# Substitutions in a nanobody against a bacterial sensor histidine kinase

The target comes from a putative two-component sensor histidine kinase of Rhodocyclales.

Target sequence: MRILVIDDDVDGADALAALLTQSGHDVEVAYEGSQALGLSFAAEAAIVDLTMPAMDGFEVARRLRQAYGASLRLIAFSGHDDDVTKRRVKVDFDGYLRKPASLADIYKALQR

Starting nanobody, numbered sequentially along the chain: EVQLVESGGGLVQAGGSLRLSCVASGIDVEDHKLAWYRQPPGNERDWVATIAEDLSRYADSVKGRFTVSRDNAKNTLYLQMNSLEPEDTATYYCWDDDNDIWGQGTLVTVSS

Modelled complex:
């Protein structure tokens, strides 16, 4: 699967990308929203960190939806699960991962 | 079996309005993440709007002109389209994101 990882935590993003690559996926990493939106990767899924202070992960998701349409599976990745966040995730994303996540949790979220 | 049936398309002059309907069976529209997409002639399907719970999102090209809503008693999703432009000419589809089920589409033609 072609997977885009979007997270401003370079070490965390690179670790997740390495894990997914070892699992047989094609992975691209973006450390900021403008980088993610400028890629010609044809992603089938994107894992978007919501706890990025310089970047609105919900806005990135909406932009990716506009660019990719229904073919892109958008997964929110966050340590927060308050009611406001859950409602926004439902409308802007196709799945949710709470930090920290196991490999099994990631695989479940990537599946429809 | 989940089915979605669109209606309300037709020919309208620029500046006019139409309301599209999508009647659902096999689901309750109030419980699902639902969307409108459109396919302009010779192009791919573009995202138009999404509704989940009490939140709605719109593509930039339709913000302020289109409104997605639903009537739970009629099990129907609506797209109110105002201030129509020739660029809005497309086949409009409703989509049940949760089940990955599309309707058959309804054609909207906006003449100048």
């Amino acid at each position: 699967m072609r997977i885009l990882v979007i997270d401003d935590d370079v070490d965390g993003a690179d670790a997740l990308a390495a894990l997914l690559t070892q699992s047989g996926h094609d992975v691209e990493v973006a450390y900021e929203g403008s980088q993610a939106l400028g890629l010609s990767f044809a992603a089938e899924a994107a894992i978007v960190d919501l706890t990025m202070p310089a970047m609105d992960g919900f806005e990135v998701a909406r932009r990716l939806r506009q660019a990719y349409g229904a073919s892109l599976r958008l997964i929110a990745f966050s340590g927060h699960d308050d009611d406001v966040t859950k409602r926004r995730v439902k409308v802007d994303f196709d799945g949710y991962l709470r930090k920290p996540a196991s490999l099994a949790d990631i695989y479940k979220a990537l599946q429809r | 079996e989940v089915q979605l049936v669109e209606s309300g398309g037709g020919l309208v002059q620029a500046g006019g309005s139409l309301r599209l309907s999508c009647v659902a069976s096999g689901i309750d529209v109030e419980d699902h993440k639902l969307a409108w997409y459109r396919q302009p002639p010779g192009n791919e399907r573009d995202w138009v709007a999404t509704i989940a719970e009490d939140l709605s999102r719109y593509a930039d090209s339709v913000k302020g002109r289109f409104t997605v809503s639903r009537d739970n008693a009629k099990n129907t999703l609506y797209l109110q389209m105002n201030s129509l432009e020739p660029e809005d000419t497309a086949t409009y589809y409703c989509w049940d994101d949760d089940n990955d089920i599309w309707g058959q589409g309804t054609l909207v033609t906006v003449s100048s």

All structures and outcomes here are computed predictions, and none has been tested at the bench.

1. Versus the starting design, our first template, the A52V/E53D variant is predicted to be the stronger binder. In CDR2, V52 lies against target K90 and V91 as the alanine did, but offers more hydrophobic surface. Binder E53 only grazes target R87 and K90, whereas the shorter D53 settles against K90 and forms a salt bridge. Either substitution could account for the gain, and both are carried into the new template.

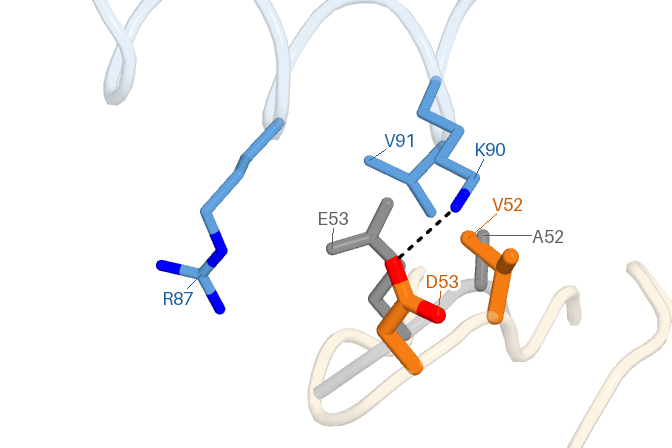
A52V and E53D beside target R87, K90 and V91, with old side chains in gray, new ones in orange and target residues in blue. Throughout, dashed lines are the polar contacts of just the one model drawn; only those that persist from model to model count as bonds in the text.

2. Should the binder carry T50E and Y58E, its affinity is expected to fall sharply. Both CDR2 residues make only glancing contact in the template, T50 with target V91 and Y58 with target R62 and Q66. The variant cannot be placed reliably, so there are no new contacts to read. A carboxylate beside the hydrophobic V91 may be costly, but so may the loss of the tyrosine ring.

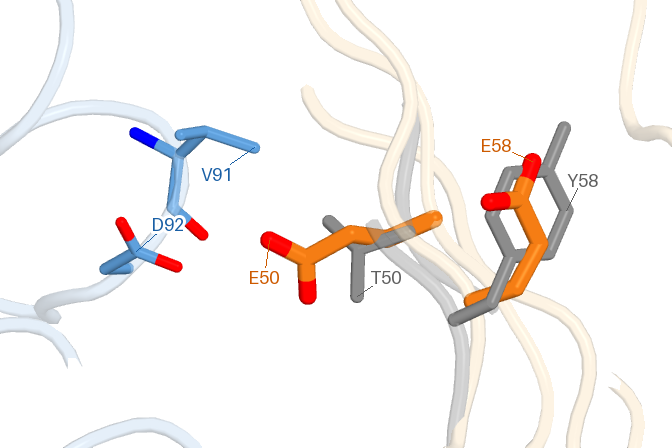
T50E and Y58E near target V91 and D92, with the variant laid onto the template's pose.

3. Under A59L, modelled binding is much worse. This CDR2 position rests on target Q66 with either side chain, but its neighbours suffer: binder W47 comes off target R62, and binder D60 loses its salt bridge to R62 and a hydrogen bond to Q66. My reading is that leucine is too bulky to let this edge of the interface close.

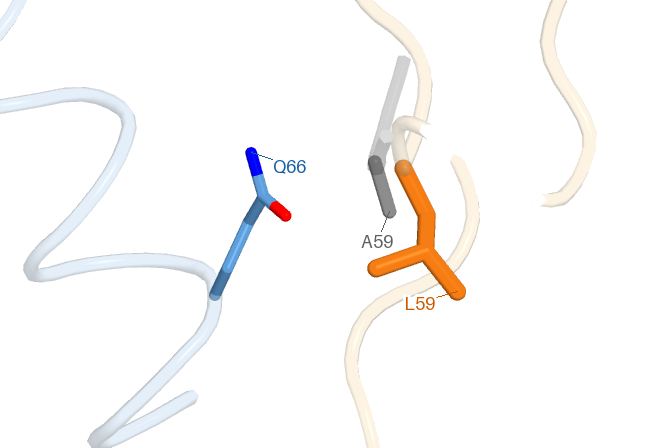
A59L beside target Q66.

4. The pair D53E and D98E leaves predicted affinity about as it is. Binder E53 gives up the aspartate's packing against target K90 but forms salt bridges to both R87 and K90. In CDR3, D98 only brushes target R112, and E98 finds no lasting partner. Either acid seems acceptable at position 53, and the template stays as it is.

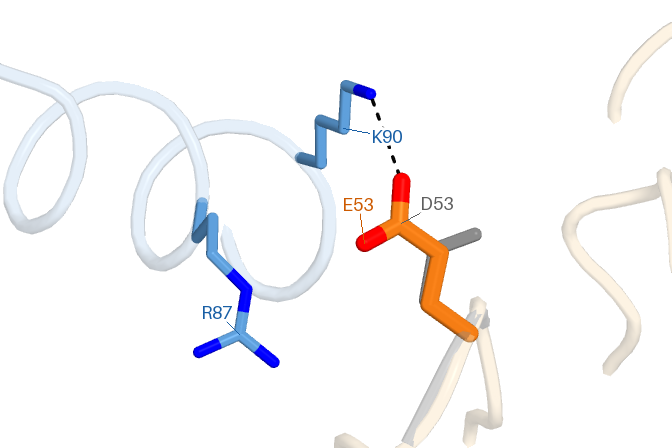
D53E beside target R87 and K90.

5. The binder receives T50W and N99E, and the computed outcome is a steep decline in binding. In the template, T50 just reaches target V91, while N99 in CDR3 has no consistent contact. The variant has no dependable pose. I suspect an indole is hard to accommodate at position 50, though the two substitutions are not separated.

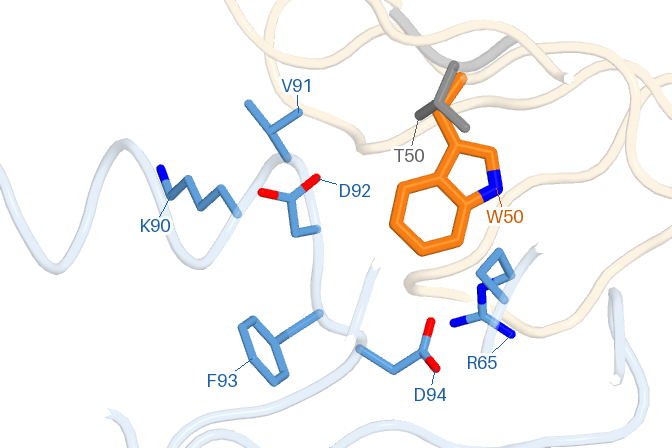
T50W with target R65 and the stretch from K90 to D94.

6. Against the template, the D97H variant is predicted to be about as good a binder. D97 in CDR3 sits near the like charge of target D94 and has a backbone hydrogen bond with target R112. Histidine loses that bond but touches D94 and hydrogen-bonds to it. The gain and loss may simply cancel, and the template keeps D97.

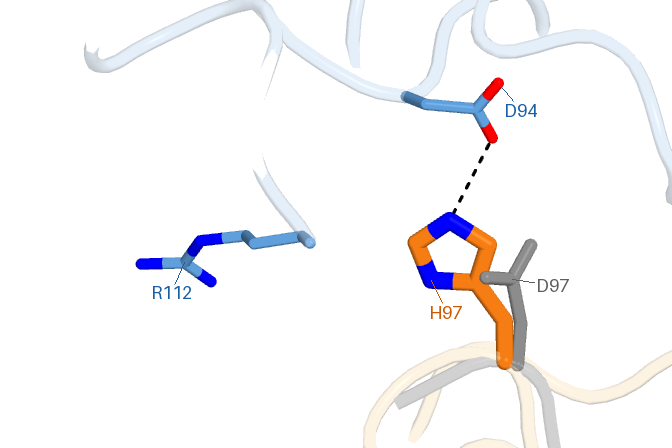
D97H beside target D94 and R112.

7. If the binder carries R57E, its affinity is expected to hold steady. R57 in CDR2 lies on target V91 and D92 and forms a salt bridge with D92, but sits close to target R88. Glutamate pairs with target R62 instead and ends up near D92. Each charge thus meets one partner and one like charge, which plausibly explains the tie. The substitution is not kept.

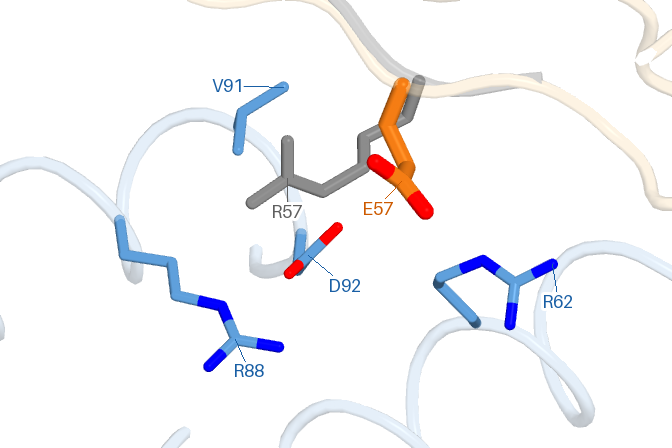
R57E among target R62, R88, V91 and D92.

8. With T50S and L55I, predicted binding is far worse. L55 in CDR2 lies across target R87 and V91 in the template, with binder T50 at the fringe of V91. Both substitutions look conservative, yet the variant finds no convincing position on the target. Losing the threonine methyl or moving the leucine's branch point could spoil the fit around V91, but there are no contacts to decide between them.

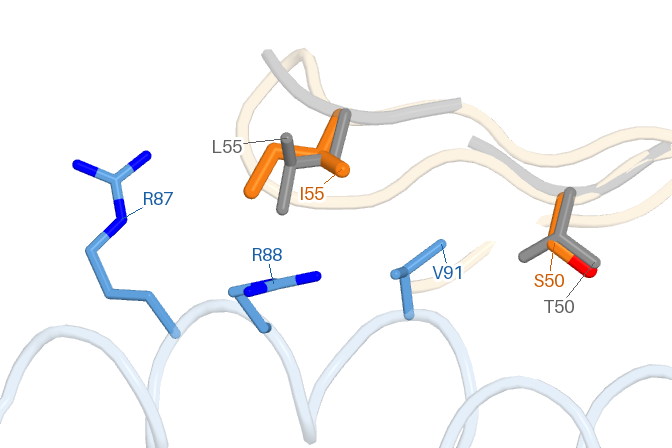
L55I and T50S near target R87, R88 and V91.

9. Introducing D53Q and D54Q greatly weakens computed affinity. The template's two CDR2 aspartates form salt bridges, D53 with target K90 and D54 with target R87. The variant's pose is too uncertain to interpret. Glutamine can still hydrogen-bond but has no charge, so the likely cost is lost attraction to this basic helix.

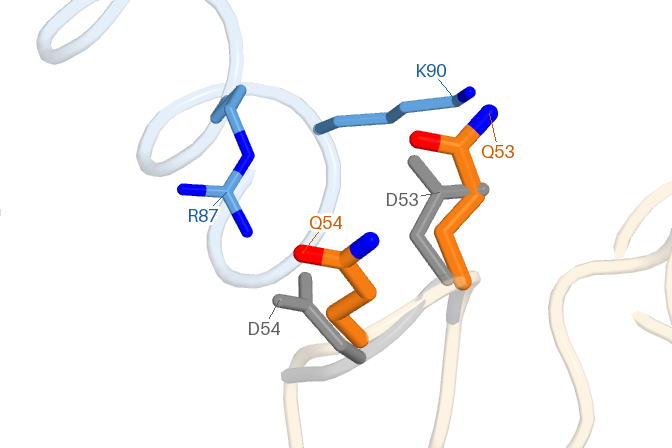
D53Q and D54Q near target R87 and K90, with the variant superposed on the template's pose.

10. The single substitution L55W is made, and the predicted result is a large drop in binding. Where leucine fits against target R87 and V91, tryptophan yields no trustworthy complex. Here the loss belongs to position 55 alone. Hydrophobicity is apparently not enough, and I infer that size and shape matter too.

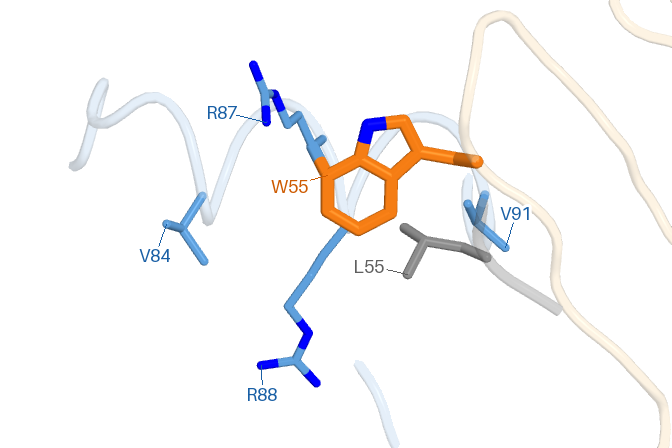
L55W with target V84, R87, R88 and V91.

11. Compared with the template, the A59Y variant is modelled as the weaker binder. Tyrosine keeps the alanine's contact with target Q66, but binder W47 again loses target R62. The penalty is smaller than with leucine, so it does not simply follow volume. Still, both larger residues seem to disturb the neighbouring framework contact.

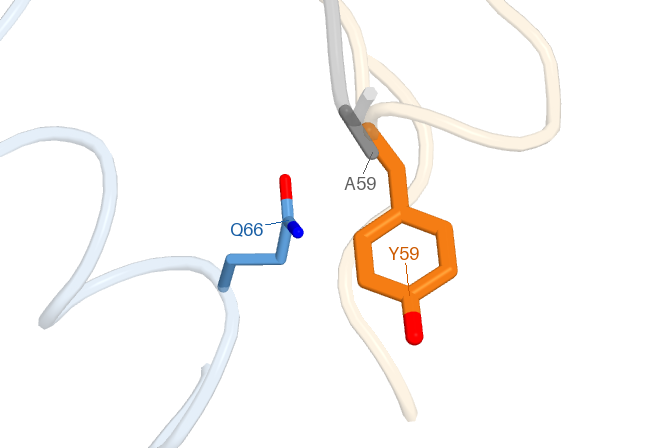
A59Y beside target Q66.

12. Should the binder carry D54Y, its affinity is predicted to fall a long way. The substitution removes the carboxylate that pairs with target R87, and no reliable pose emerges. Binder D53 is still present and evidently cannot compensate. Lost charge would explain both this result and the double glutamine variant, although the ring's bulk may contribute.

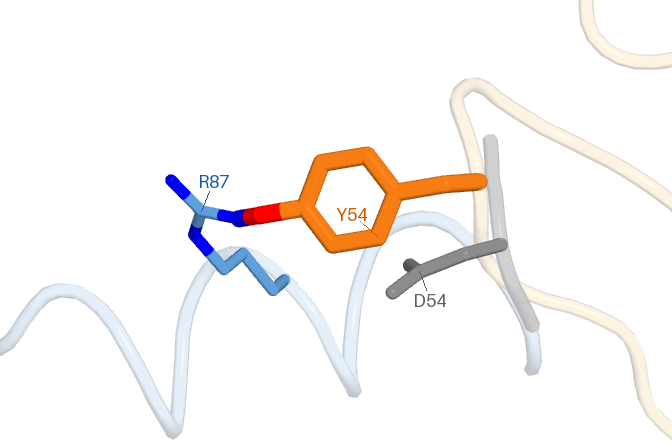
D54Y beside target R87.

13. Under L55V and D100Y, computed binding is much worse. The shorter V55 still touches target V91 but no longer reaches R87, and binder D54 loses its salt bridge to that arginine. Binder W47 and D60 also let go of target R62, which now lies near the like charge of binder R57. In CDR3, Y100 rests on target R112, which D100 only skimmed, and binder T50 closes onto V91. These additions apparently do not repay the losses at R87 and R62.

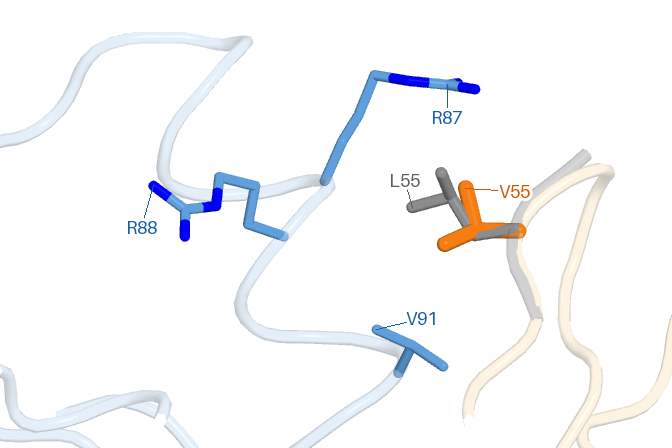
L55V near target R87, R88 and V91.

14. The substitution R57S improves predicted affinity. Serine keeps the contact with target V91, replaces the salt bridge to target D92 with a hydrogen bond, and removes the positive charge near target R88. Binder T50 now sits against V91, while binder D60 loses its salt bridge to target R62. A small neutral hydroxyl probably suits this mixed patch because it avoids the repulsion that both arginine and glutamate meet. This variant becomes the template.

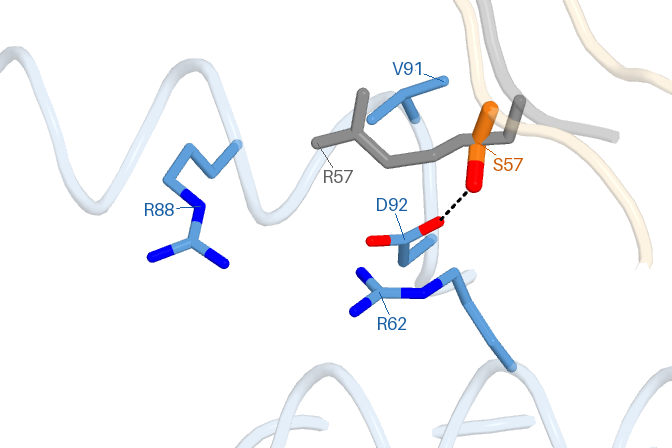
R57S among target R62, R88, V91 and D92.

15. The binder takes L55S and D97R, and the modelled outcome is a severe decline in binding. S55 retains target V91 but loses R87, and the salt bridge from binder D54 goes too, as in the L55V variant. R97 turns the repulsion with target D94 into a salt bridge, but approaches target R73 and R112. Either substitution may hurt, though the repeated pattern suggests that leucine helps hold R87 in place for D54.

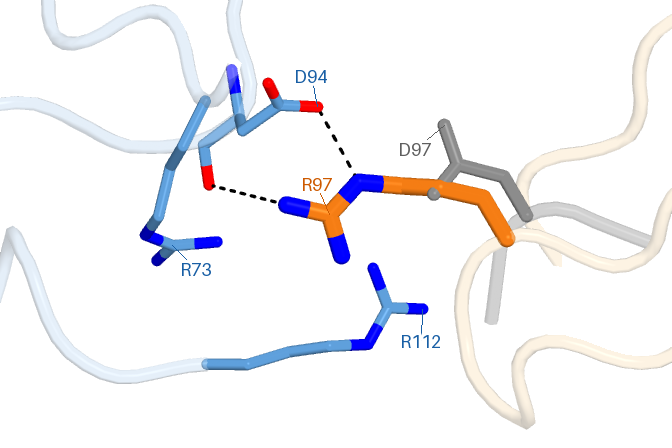
D97R with target R73, D94 and R112.

16. Versus the template, the T50E/D100N variant is predicted to be much the weaker binder. In this template T50 lies against target V91, and D100 is at the very edge of target R112. The variant gives no credible pose. Both variants containing T50E behave this way, which points toward a charge being unwelcome beside V91, although neither isolates it.

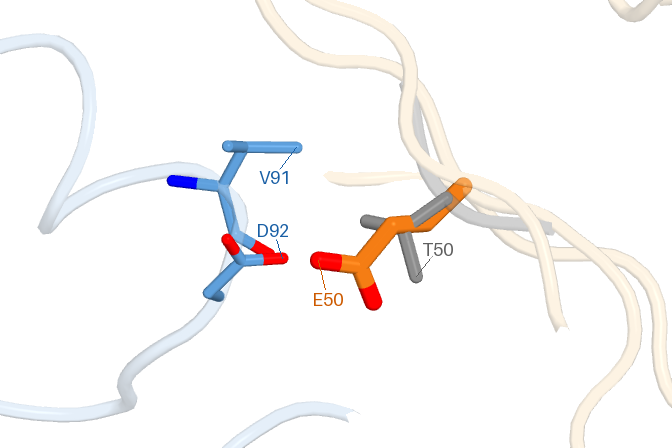
T50E near target V91 and D92, with the variant laid onto the template's pose.

17. If the binder carries S57T and D100V, its affinity is expected to fall. T57 keeps the serine's contacts with target V91 and D92 and adds a hydrogen bond to target R62, while V100 makes fuller contact with target R112 than the aspartate did. R62 also gains a backbone hydrogen bond from binder Y58 and a salt bridge with binder D60, but loses binder W47. The contacts mostly look favorable and do not clearly explain the decline.

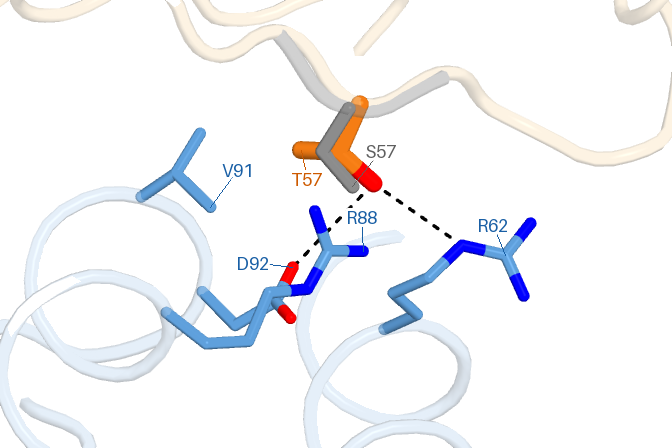
S57T among target R62, R88, V91 and D92.

The best design overall is variant 14, which carries A52V, E53D and R57S and is predicted to bind far better than the starting nanobody, with a confidently modelled interface.

Final sequence: EVQLVESGGGLVQAGGSLRLSCVASGIDVEDHKLAWYRQPPGNERDWVATIVDDLSSYADSVKGRFTVSRDNAKNTLYLQMNSLEPEDTATYYCWDDDNDIWGQGTLVTVSS

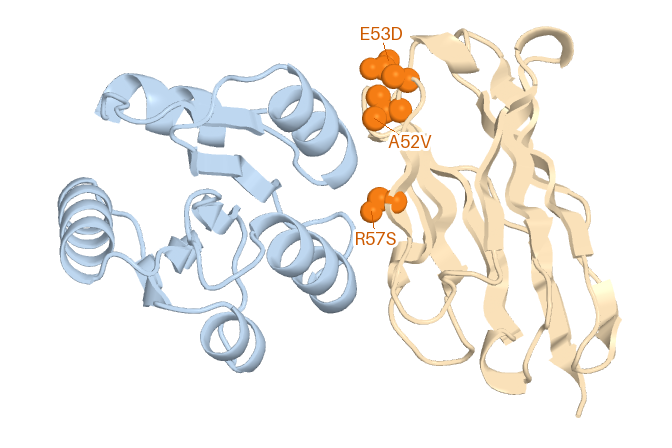
The whole final complex, with the target in pale blue, the binder in pale orange and the side chains that differ from the start as orange spheres.

The predictions favor a binder that surrounds target V91 with modest, closely fitting side chains and meets the neighbouring basic residues with acids. CDR2 supplies most of this. T50, V52 and L55 lie against V91, with leucine also reaching target R87. D54 pairs with R87, and an acid at position 53, apparently of either length, pairs with target K90. At position 57, between target charges of both signs, serine is favored over arginine or glutamate.

Around that core, the predictions favor alanine at binder position 59, with W47 lying across target R62, R65 and Q66. Binder K33 hydrogen-bonds to the target backbone at K90 and F93, and binder Y37, W95 and W102 gather on target A70, though no variant tests these positions. Added contacts from CDR3 to target D94 or R112 bring no predicted gain in the variants that make them. The things to avoid are bulk at binder position 59, loss of the acid at 54 and replacement of L55. Replacing T50 also looks risky, although it is only ever changed alongside another residue.